The target was ribonuclease H from Vibrio.

Target sequence: MNTQLQTTHLLHNAQHPLSIYCDGSAPDNQHGCLQGGVGIAVYDALGQCVYEYSSSVRRTGGVTSQRAELLALIIALLVAGEGDNVFSDSQYCVRGFNEWLDSWKRNAWRNSSKKPVANQDLWMLIDELKAIRPRVSVEHVAGHSGIKGNEHSDRLATQAAVDSKQTLS

Starting minibinder sequence: DDDDDDRWRIRRRFTLDDDDDGDDREVIFDVTIPKPKGDPRPPIRELVRYLLEMFRRYGLDKDEAIQILEQFLDFLDELQEEQR

Here is the predicted structure of the unmutated complex.
């Protein structure tokens, strides 16, 4: 009984952008078939939740907390329309999107230590999504600060991760 | 010895779960991408672009696109492991 809300239609209003909250959770990574969770919560300008999504994340190579956060961001960008605002409590996601992507591209996807950028497969996907909808913003929101949308996406991601962990036991 | 295989030939079958109708649908990811000279790396950026065009071309809704995305990311993991 995961994903109980089956809101499959996003309401796009050109005059009123949507607010999209995303969160990833990886509480128990690096143990074989480790899994995590992602959560997306979408709100219209009236503060009504118009779409939510959650899923467990499974990866043979393991799921780190950074990778779960990036997957959540990718899904948020995938469902976003032009002009929408995406919120993440992950400084890694927000700074990567706003500050580091251009530098990584100029440096052939190598970091300052000349090693390949971690998670560059996901970052290349994010870069392409950004190019398709250049007016979508990605902004930081403080975790555990009482912001309704962030708490909503956090509950979705955490519950999805818990459900997958029980399957592995 | 600078023949011959000047292309990446990538074919993958992805599935969409069709709730309660009983028919799973398939999306065929079948693309041939020229290899740039002197670059043996898998063409991740081009594969991503093709994926995003498929979402548009097949008219996938957001939930369907997410299902394909997850399978595509698994495929990228396999491809990068074969690289090394």
């Amino acid at each position: 009984m995961n994903t109980q809300l089956q809101t499959t239609h996003l309401l796009h209003n050109a005059q009123h952008p949507l607010s999209i909250y995303c969160d990833g959770s990886a509480p128990d990574n690096q143990h074989g078939c480790l899994q995590g969770g992602v959560g997306i919560a979408v709100y219209d300008a009236l503060g009504q939740c118009v779409y939510e999504y959650s899923s467990s994340v499974r990866r043979t190579g393991g799921v780190t907390s950074q990778r779960a956060e990036l997957l959540a961001l990718i899904i948020a960008l995938l469902v976003a329309g032009e002009g929408d605002n995406v919120f993440s409590d992950s400084q890694y996601c927000v700074r990567g999107f706003n500050e580091w992507l251009d530098s990584w591209k100029r440096n052939a996807w190598r970091n300052s230590s000349k090693k390949p950028v971690a998670n560059q497969d996901l970052w290349m996907l994010i870069d392409e999504l950004k190019a398709i909808r250049p007016r979508v913003s990605v902004e930081h929101v403080a975790g555990h600060s009482g912001i309704k949308g962030n708490e909503h996406s956090d509950r979705l991601a955490t519950q999805a991760a818990v459900d997958s962990k029980q399957t592995l036991s | 010895d600078d023949d011959d295989d000047d292309r990446w030939r990538i074919r993958r079958r992805f599935t969409l779960d069709d709730d309660d109708d009983g028919d799973d649908r398939e999306v065929i990811f079948d693309v041939t991408i020229p290899k740039p000279k002197g670059d043996p790396r898998p063409p991740i950026r081009e594969l991503v672009r093709y994926l995003l065009e498929m979402f548009r071309r097949y008219g996938l809704d957001k939930d369907e696109a997410i299902q394909i995305l997850e399978q595509f990311l698994d495929f990228l993991d396999e491809l990068q492991e074969e690289q090394r």

Every structure and binding effect described here was predicted by computation, not measured.

In trial 1, predicted binding under R41H+E70I was essentially preserved. The binder's loop residue Arg41 had only grazed target Ala108, and histidine made no steady contact. In binder helix 2, Glu70 had hydrogen-bonded to Tyr53 on a target strand, whereas isoleucine merely brushed Tyr53 and Ser55. Binder Ala65 also lost contact with target Leu78. The hydrogen bond thus appeared dispensable. The starting design remained the template, the best design so far and the basis for the next trial.

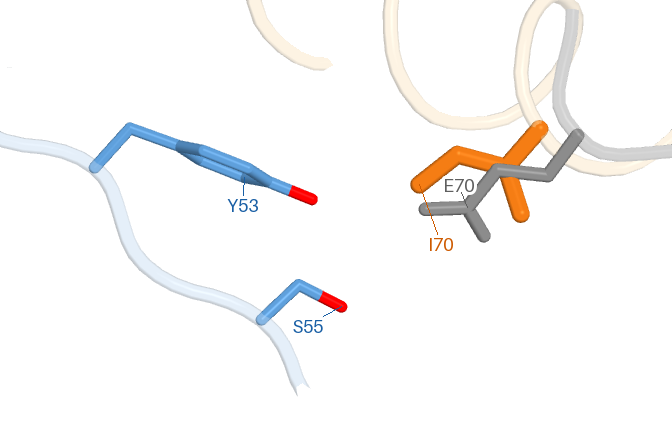
E70I beside target Tyr53 and Ser55, with the old side chain in gray, the new one in orange and target residues in blue. Each close-up shows one of several predicted models, with close polar atoms joined by dashes; a bond that most other predictions lack is treated as absent in the text.

After R56M+L69M in trial 2, the predicted affinity was lower. Arg56 in binder helix 1 had no steady partner, while methionine there reached target Thr7. In helix 2, Met69 retained leucine's contacts with target Ile74 and Leu78 and added Leu125, and binder Leu73 settled against target Leu71. These added contacts did not explain the decline, and the pair was discarded.

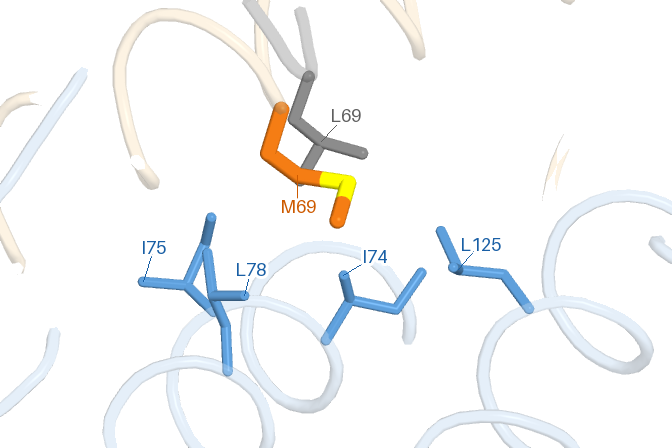
L69M with target Ile74, Ile75, Leu78 and Leu125.

Calculations for trial 3 indicated that R41G+M54T strongly disfavored complex formation. The binder adopted a different pose, although Arg41 had scarcely met the target, Met54 in helix 1 had no steady contact, and neither replacement gained one. The cause may have lain within the binder, since glycine loosens loops and threonine suits helices less well than methionine. The template was retained.

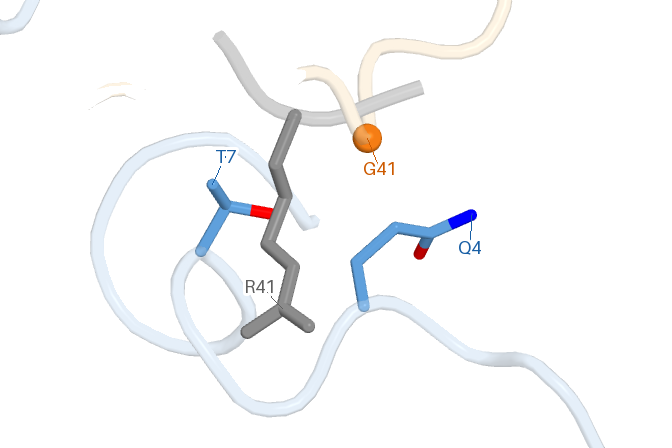
R41G near target Gln4 and Thr7, with the template overlaid on the new pose.

In the A65L+E70D variant of trial 4, predicted recognition of the target was much poorer. No reliable pose emerged, and the variant was dropped. In the template's helix 2, Ala65 lay against target Leu78 and Glu70 bonded to target Tyr53. Loss of that bond had been tolerated in trial 1, so a poor fit of the branched leucine or aspartate's weak helix preference seemed a likelier cause.

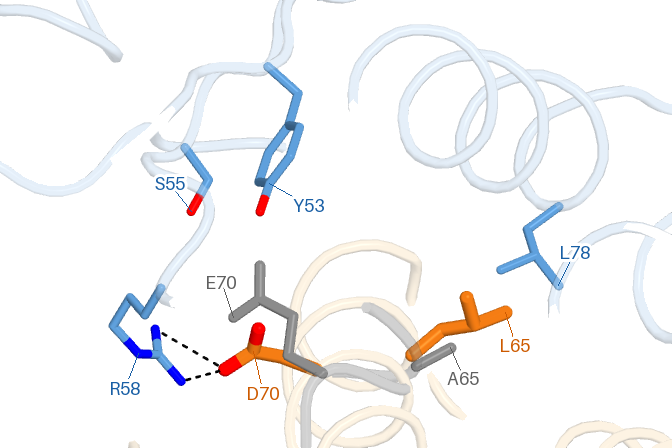
E70D and A65L with target Tyr53, Ser55, Arg58 and Leu78.

Computed affinity after L52Y+I66L, in trial 5, stood far below that of the template. The variant could not be placed with confidence and was rejected. Leu52 in binder helix 1 had nestled among target Glu128, Leu129 and Ile132, and Ile66 in helix 2 among target Tyr53, Ile75 and Val79. Tyrosine added bulk and a hydroxyl, while leucine moved a branch point; either could have spoiled a close nonpolar fit.

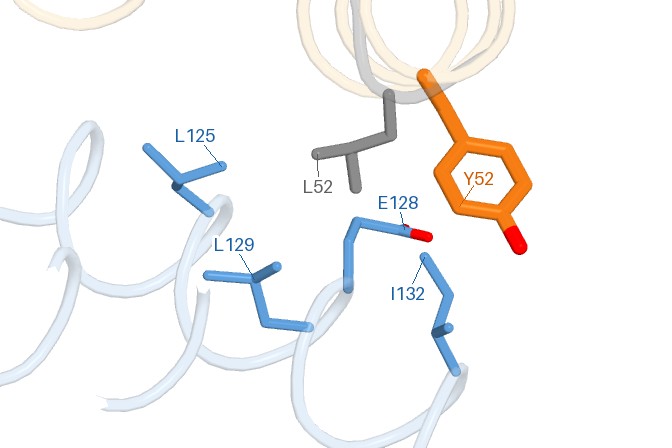
L52Y overlaid on the template's pose, with target Leu125, Glu128, Leu129 and Ile132.

The L69S+Q80L variant of trial 6 was predicted to be a far weaker binder than the template. Its placement was uncertain, and it was set aside. In binder helix 2, Leu69 had covered target Ile74 and Leu78, which a small polar serine could hardly do. Leucine, in turn, could not reproduce the hydrogen bond from binder Gln80 to target Asp121. The two effects were not separable.

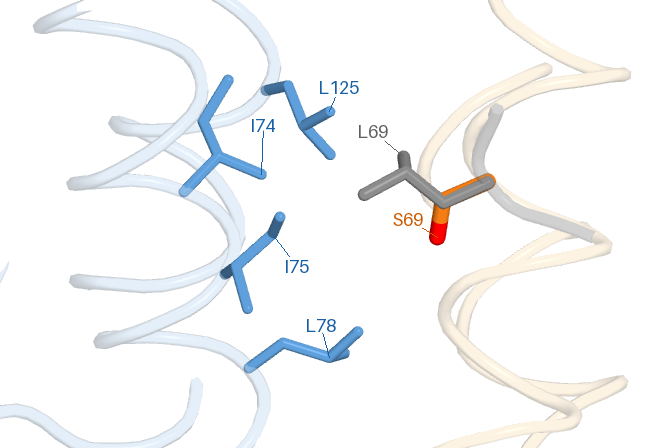
L69S overlaid on the template's pose, with target Ile74, Ile75, Leu78 and Leu125.

In trial 7, modelled binding under D63I+I66D was severely impaired. No dependable pose was found, and the template stayed. The changes exchanged polar and nonpolar character within binder helix 2. Isoleucine could not make Asp63's hydrogen bond to target Tyr51, and aspartate brought a charge where Ile66 had met target Tyr53, Ile75 and Val79. Burying a carboxylate there would probably be costly.

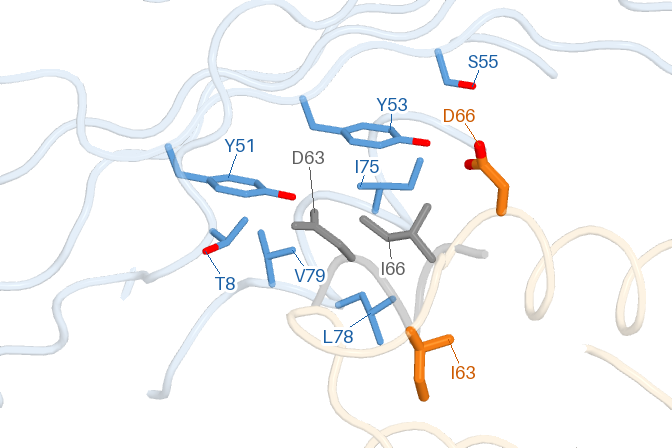
I66D and D63I overlaid on the template's pose, with target residues including Tyr51, Tyr53, Ile75 and Val79.

After V48I+Q80N in trial 8, the expected affinity was much lower. Val48 in binder helix 1 had contacted target Leu125 and Glu128, but isoleucine kept only Leu125. The shorter Asn80 lost glutamine's bond to target Asp121. The pose shifted, separating binder Leu52, Asp63 and Ala65 from target Glu128, Tyr51 and Leu78, respectively. Either change could have started the shift, and the pair was not kept.

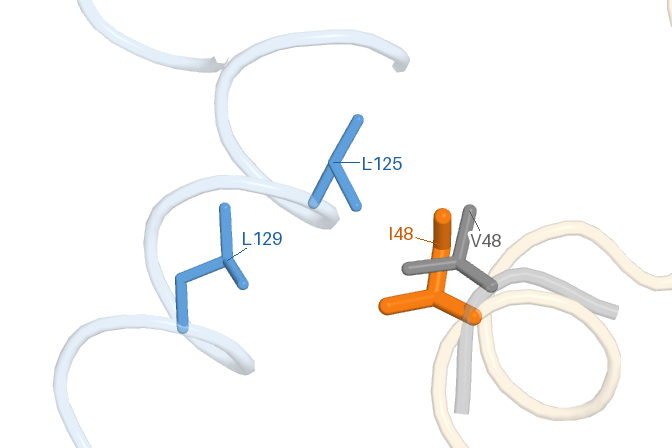
V48I near target Leu125 and Leu129, with the template overlaid on the new pose.

According to the calculations for trial 9, R49A+A65L heavily disfavored the complex. The variant had no trustworthy pose and was discarded. Arg49 in binder helix 1 had lain along target Glu128 and formed a salt bridge with it, which alanine could not do. Leucine again replaced Ala65 beside target Leu78, as in trial 4, making it suspect, although it was never tested alone.

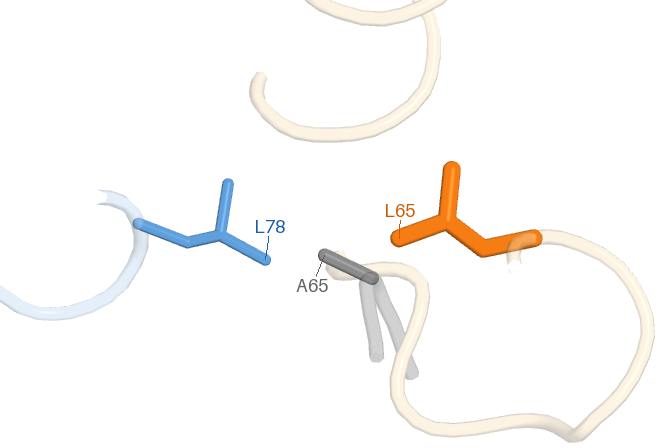
A65L overlaid on the template's pose, beside target Leu78.

In trial 10, predicted recognition by the I66V+Q80E variant was far poorer. Its pose was unresolved, and the template was kept. Valine, one carbon smaller than binder Ile66, may have underfilled the space by target Tyr53, Ile75 and Val79. Glutamate placed a negative charge where binder Gln80 had bonded to target Asp121, and may have been repelled.

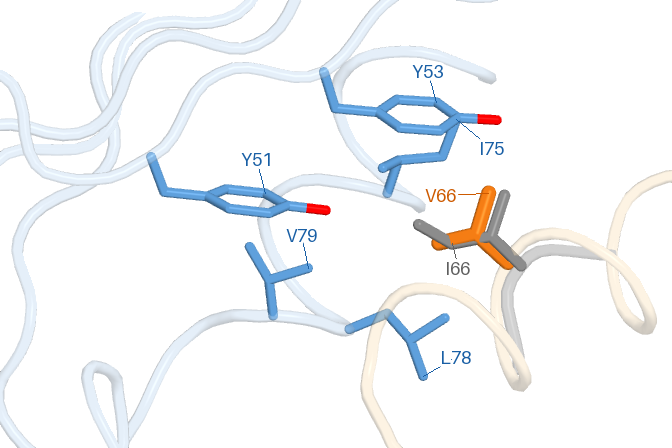
I66V with target Tyr51, Tyr53, Ile75, Leu78 and Val79.

With F55Y+L73I in trial 11, predicted affinity fell far below the template's. No convincing pose was obtained, and neither change was adopted. Phe55 in binder helix 1 had rested on target Leu78, and Leu73 in helix 2 had lightly touched target Leu71, Leu122 and Leu125. A hydroxyl in nonpolar surroundings, or a beta-branched side chain within the helix, might have disturbed the packing.

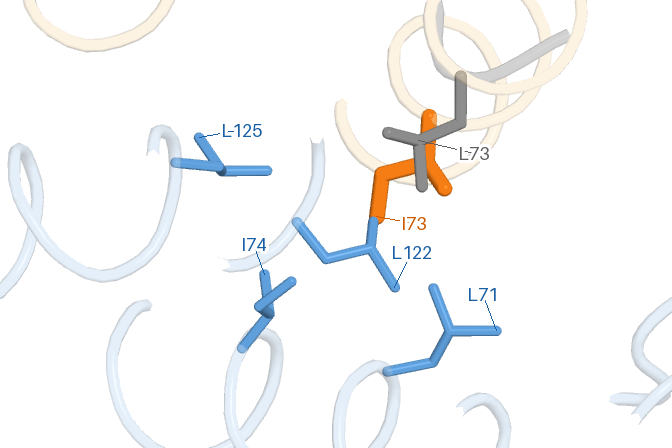
L73I with target Leu71, Ile74, Leu122 and Leu125.

Set against the template, the R41G+I66Q variant of trial 12 was a much weaker binder in the model. It took a different pose, with neither new residue steadily engaging the target, and was dropped. Polar glutamine was plausibly a poor substitute for binder Ile66 against target Tyr53, Ile75 and Val79. However, Gly41, replacing an arginine that only grazed target Ala108, had also accompanied a changed pose in trial 3.

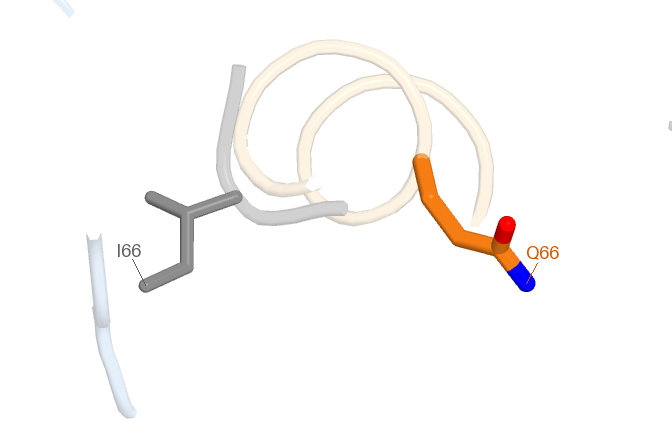
I66Q with the template overlaid on the new pose and no target residue close enough to be drawn.

Predicted binding under I44A+L52K, in trial 13, was greatly impaired. In binder helix 1, Ile44 had contacted target Met124, and Leu52 had contacted target Glu128, Leu129 and Ile132. The variant adopted another pose in which neither replacement had a steady partner. Truncating one nonpolar side chain and charging the other probably undermined this helix's hold, despite the nearby glutamate. The template was unchanged.

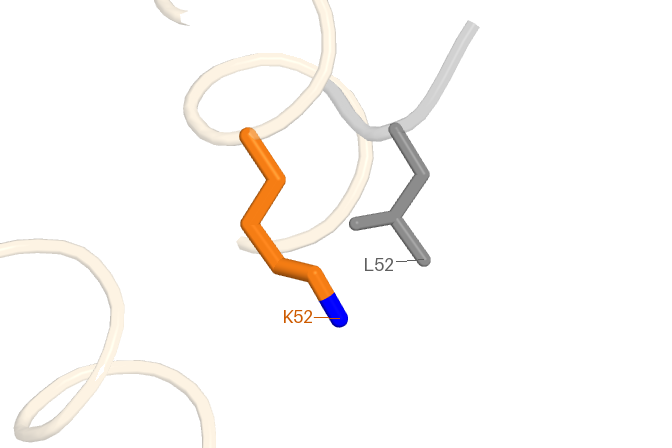
L52K with the template overlaid on the new pose and no target residue near enough to be shown.

After R41A+K62P in trial 14, the computed affinity was lower. Ala41 reached target Met124, and Pro62 in helix 2 added target Tyr51 to lysine's contact with Val79. The pose shifted, and binder Leu52 gained target Leu125. However, binder Ala65, Glu70 and Asp77 lost their respective contact with target Leu78, hydrogen bond to Tyr53 and salt bridge to Arg67. Proline's rigid backbone may have repositioned helix 2. The pair was rejected.

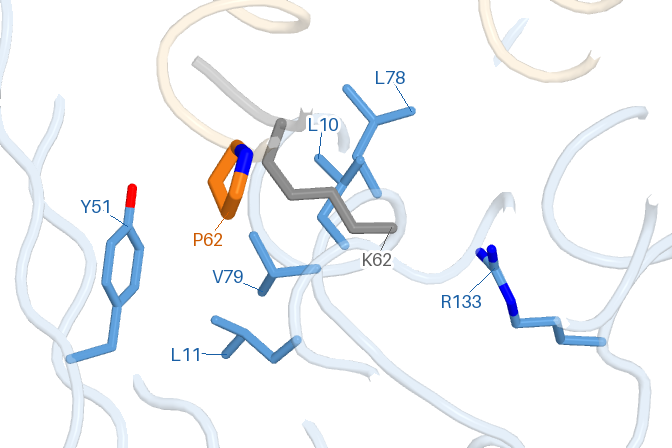
K62P with target residues including Tyr51, Leu78, Val79 and Arg133.

Calculations for trial 15 indicated that D23A+A65Q favored complex formation. Binder loop position 23 had no steady target contact before or after, and Gln65 touched target Leu78 more lightly than alanine had. Elsewhere, binder Leu52 gained target Leu125, and binder Lys62 formed a hydrogen bond to the backbone of target Val79. The benefit therefore seemed indirect and could not be assigned to either change. This variant became the template.

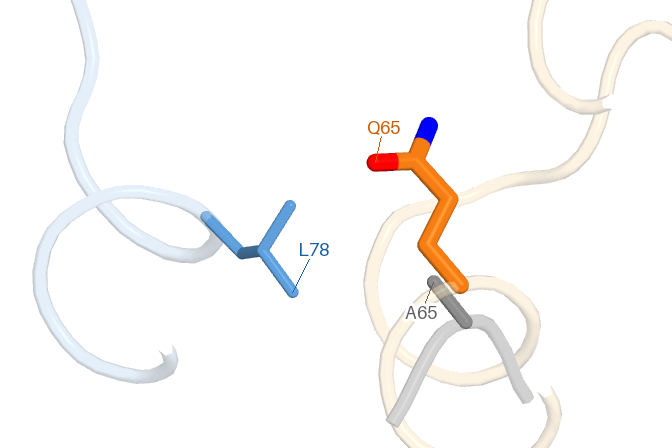
A65Q beside target Leu78.

In the V48I+E70F variant of trial 16, predicted recognition was better. Binder Ile48 added target Met124 to valine's contacts with Leu125 and Glu128. Phe70 exchanged glutamate's hydrogen bonds to target Tyr53 and Ser55 for packing against Ile75. Binder Lys62 gained target Leu78 but lost its bond to Val79, while binder Leu69 lost target Leu78 and binder Asp77 lost its bridge to target Arg67.

The new nonpolar contacts apparently outweighed these losses, and both changes entered the template. Because V48I had also appeared in trial 8, that decline may have reflected Q80N or the earlier background.

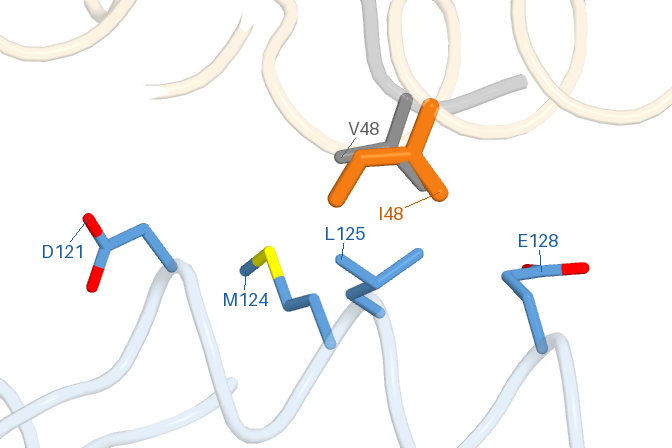
V48I with target Asp121, Met124, Leu125 and Glu128.

Modelled affinity after D19E+R56K, in trial 17, stood about level with that of the template. Both changes conserved charge, and neither binder position, 19 in a loop or 56 in helix 1, steadily contacted the target before or after. Binder Phe70 gained a contact with target Ser55 without evident benefit, and the template was retained.

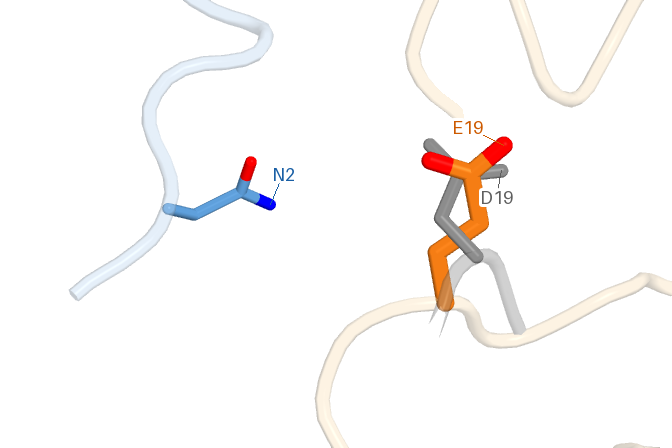
D19E near target Asn2.

The R45Q+D63H variant of trial 18 was predicted to be roughly equivalent to the template as a binder. In helix 1, Arg45's salt bridges with target Asp127 and Glu128 gave way to a hydrogen bond from glutamine to Glu128. Binder Asp63 had only skimmed target Tyr51 in this template, and histidine skimmed Tyr53 instead. Binder Leu69 lost target Ile74. A neutral hydrogen-bond donor seemed sufficient at position 45, but the pair was not adopted.

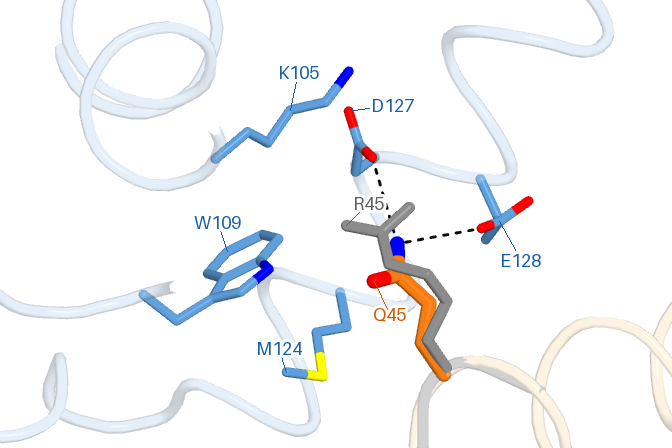
R45Q with target Lys105, Trp109, Met124, Asp127 and Glu128.

The best design was that of trial 16, carrying D23A+V48I+A65Q+E70F. It was predicted to bind far better than the starting design, with a confidently modelled interface.

Final sequence: DDDDDDRWRIRRRFTLDDDDDGADREVIFDVTIPKPKGDPRPPIRELIRYLLEMFRRYGLDKDEQIQILFQFLDFLDELQEEQR

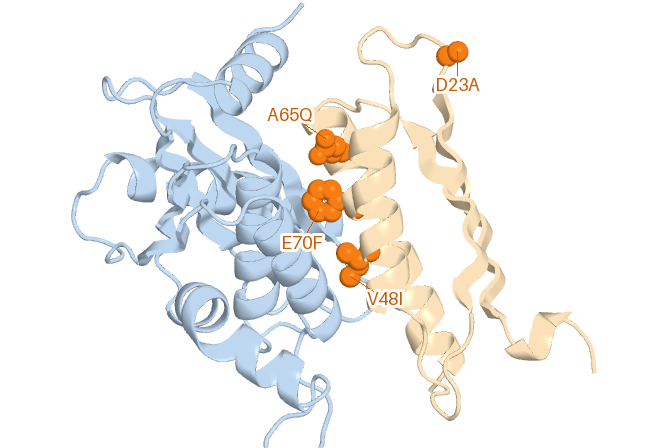
The final complex, with the target in pale blue, the binder in pale orange and side chains that differ from the start as orange spheres.

Overall, the predictions favored a closely fitted nonpolar face on two binder helices, although paired changes left individual contributions uncertain. In helix 1, aliphatic Ile44, Ile48 and Leu52 covered the target's helical patch of Met124, Leu125, Leu129 and Ile132, and aromatic Phe55 met target Leu78. In helix 2, Ile66 contacted target Tyr53 and Ile75, Leu69 met target Ile74, Phe70 met target Ile75, and Leu73 met target Leu122.

Polar residues complemented this face. Binder Arg45 and Arg49 paired with the target's acidic Asp127 and Glu128, with glutamine tolerated at position 45. Binder Asp77 paired with target Arg59, and binder Lys62 bonded to the backbone of target Leu78. The favored design also had glutamine at position 65 and at position 80, although the latter's bond to target Asp121 did not persist.

The predictions argued against polar or charged residues at binder positions 52, 66 and 69, and against even modest reshaping of Ile66. Variants that replaced Gln80 or contained Gly41, Pro62, Leu65 or Tyr55 with Ile73 also fared poorly. Added contacts alone did not ensure better predicted binding; the favored changes extended nonpolar packing while keeping both helices in place.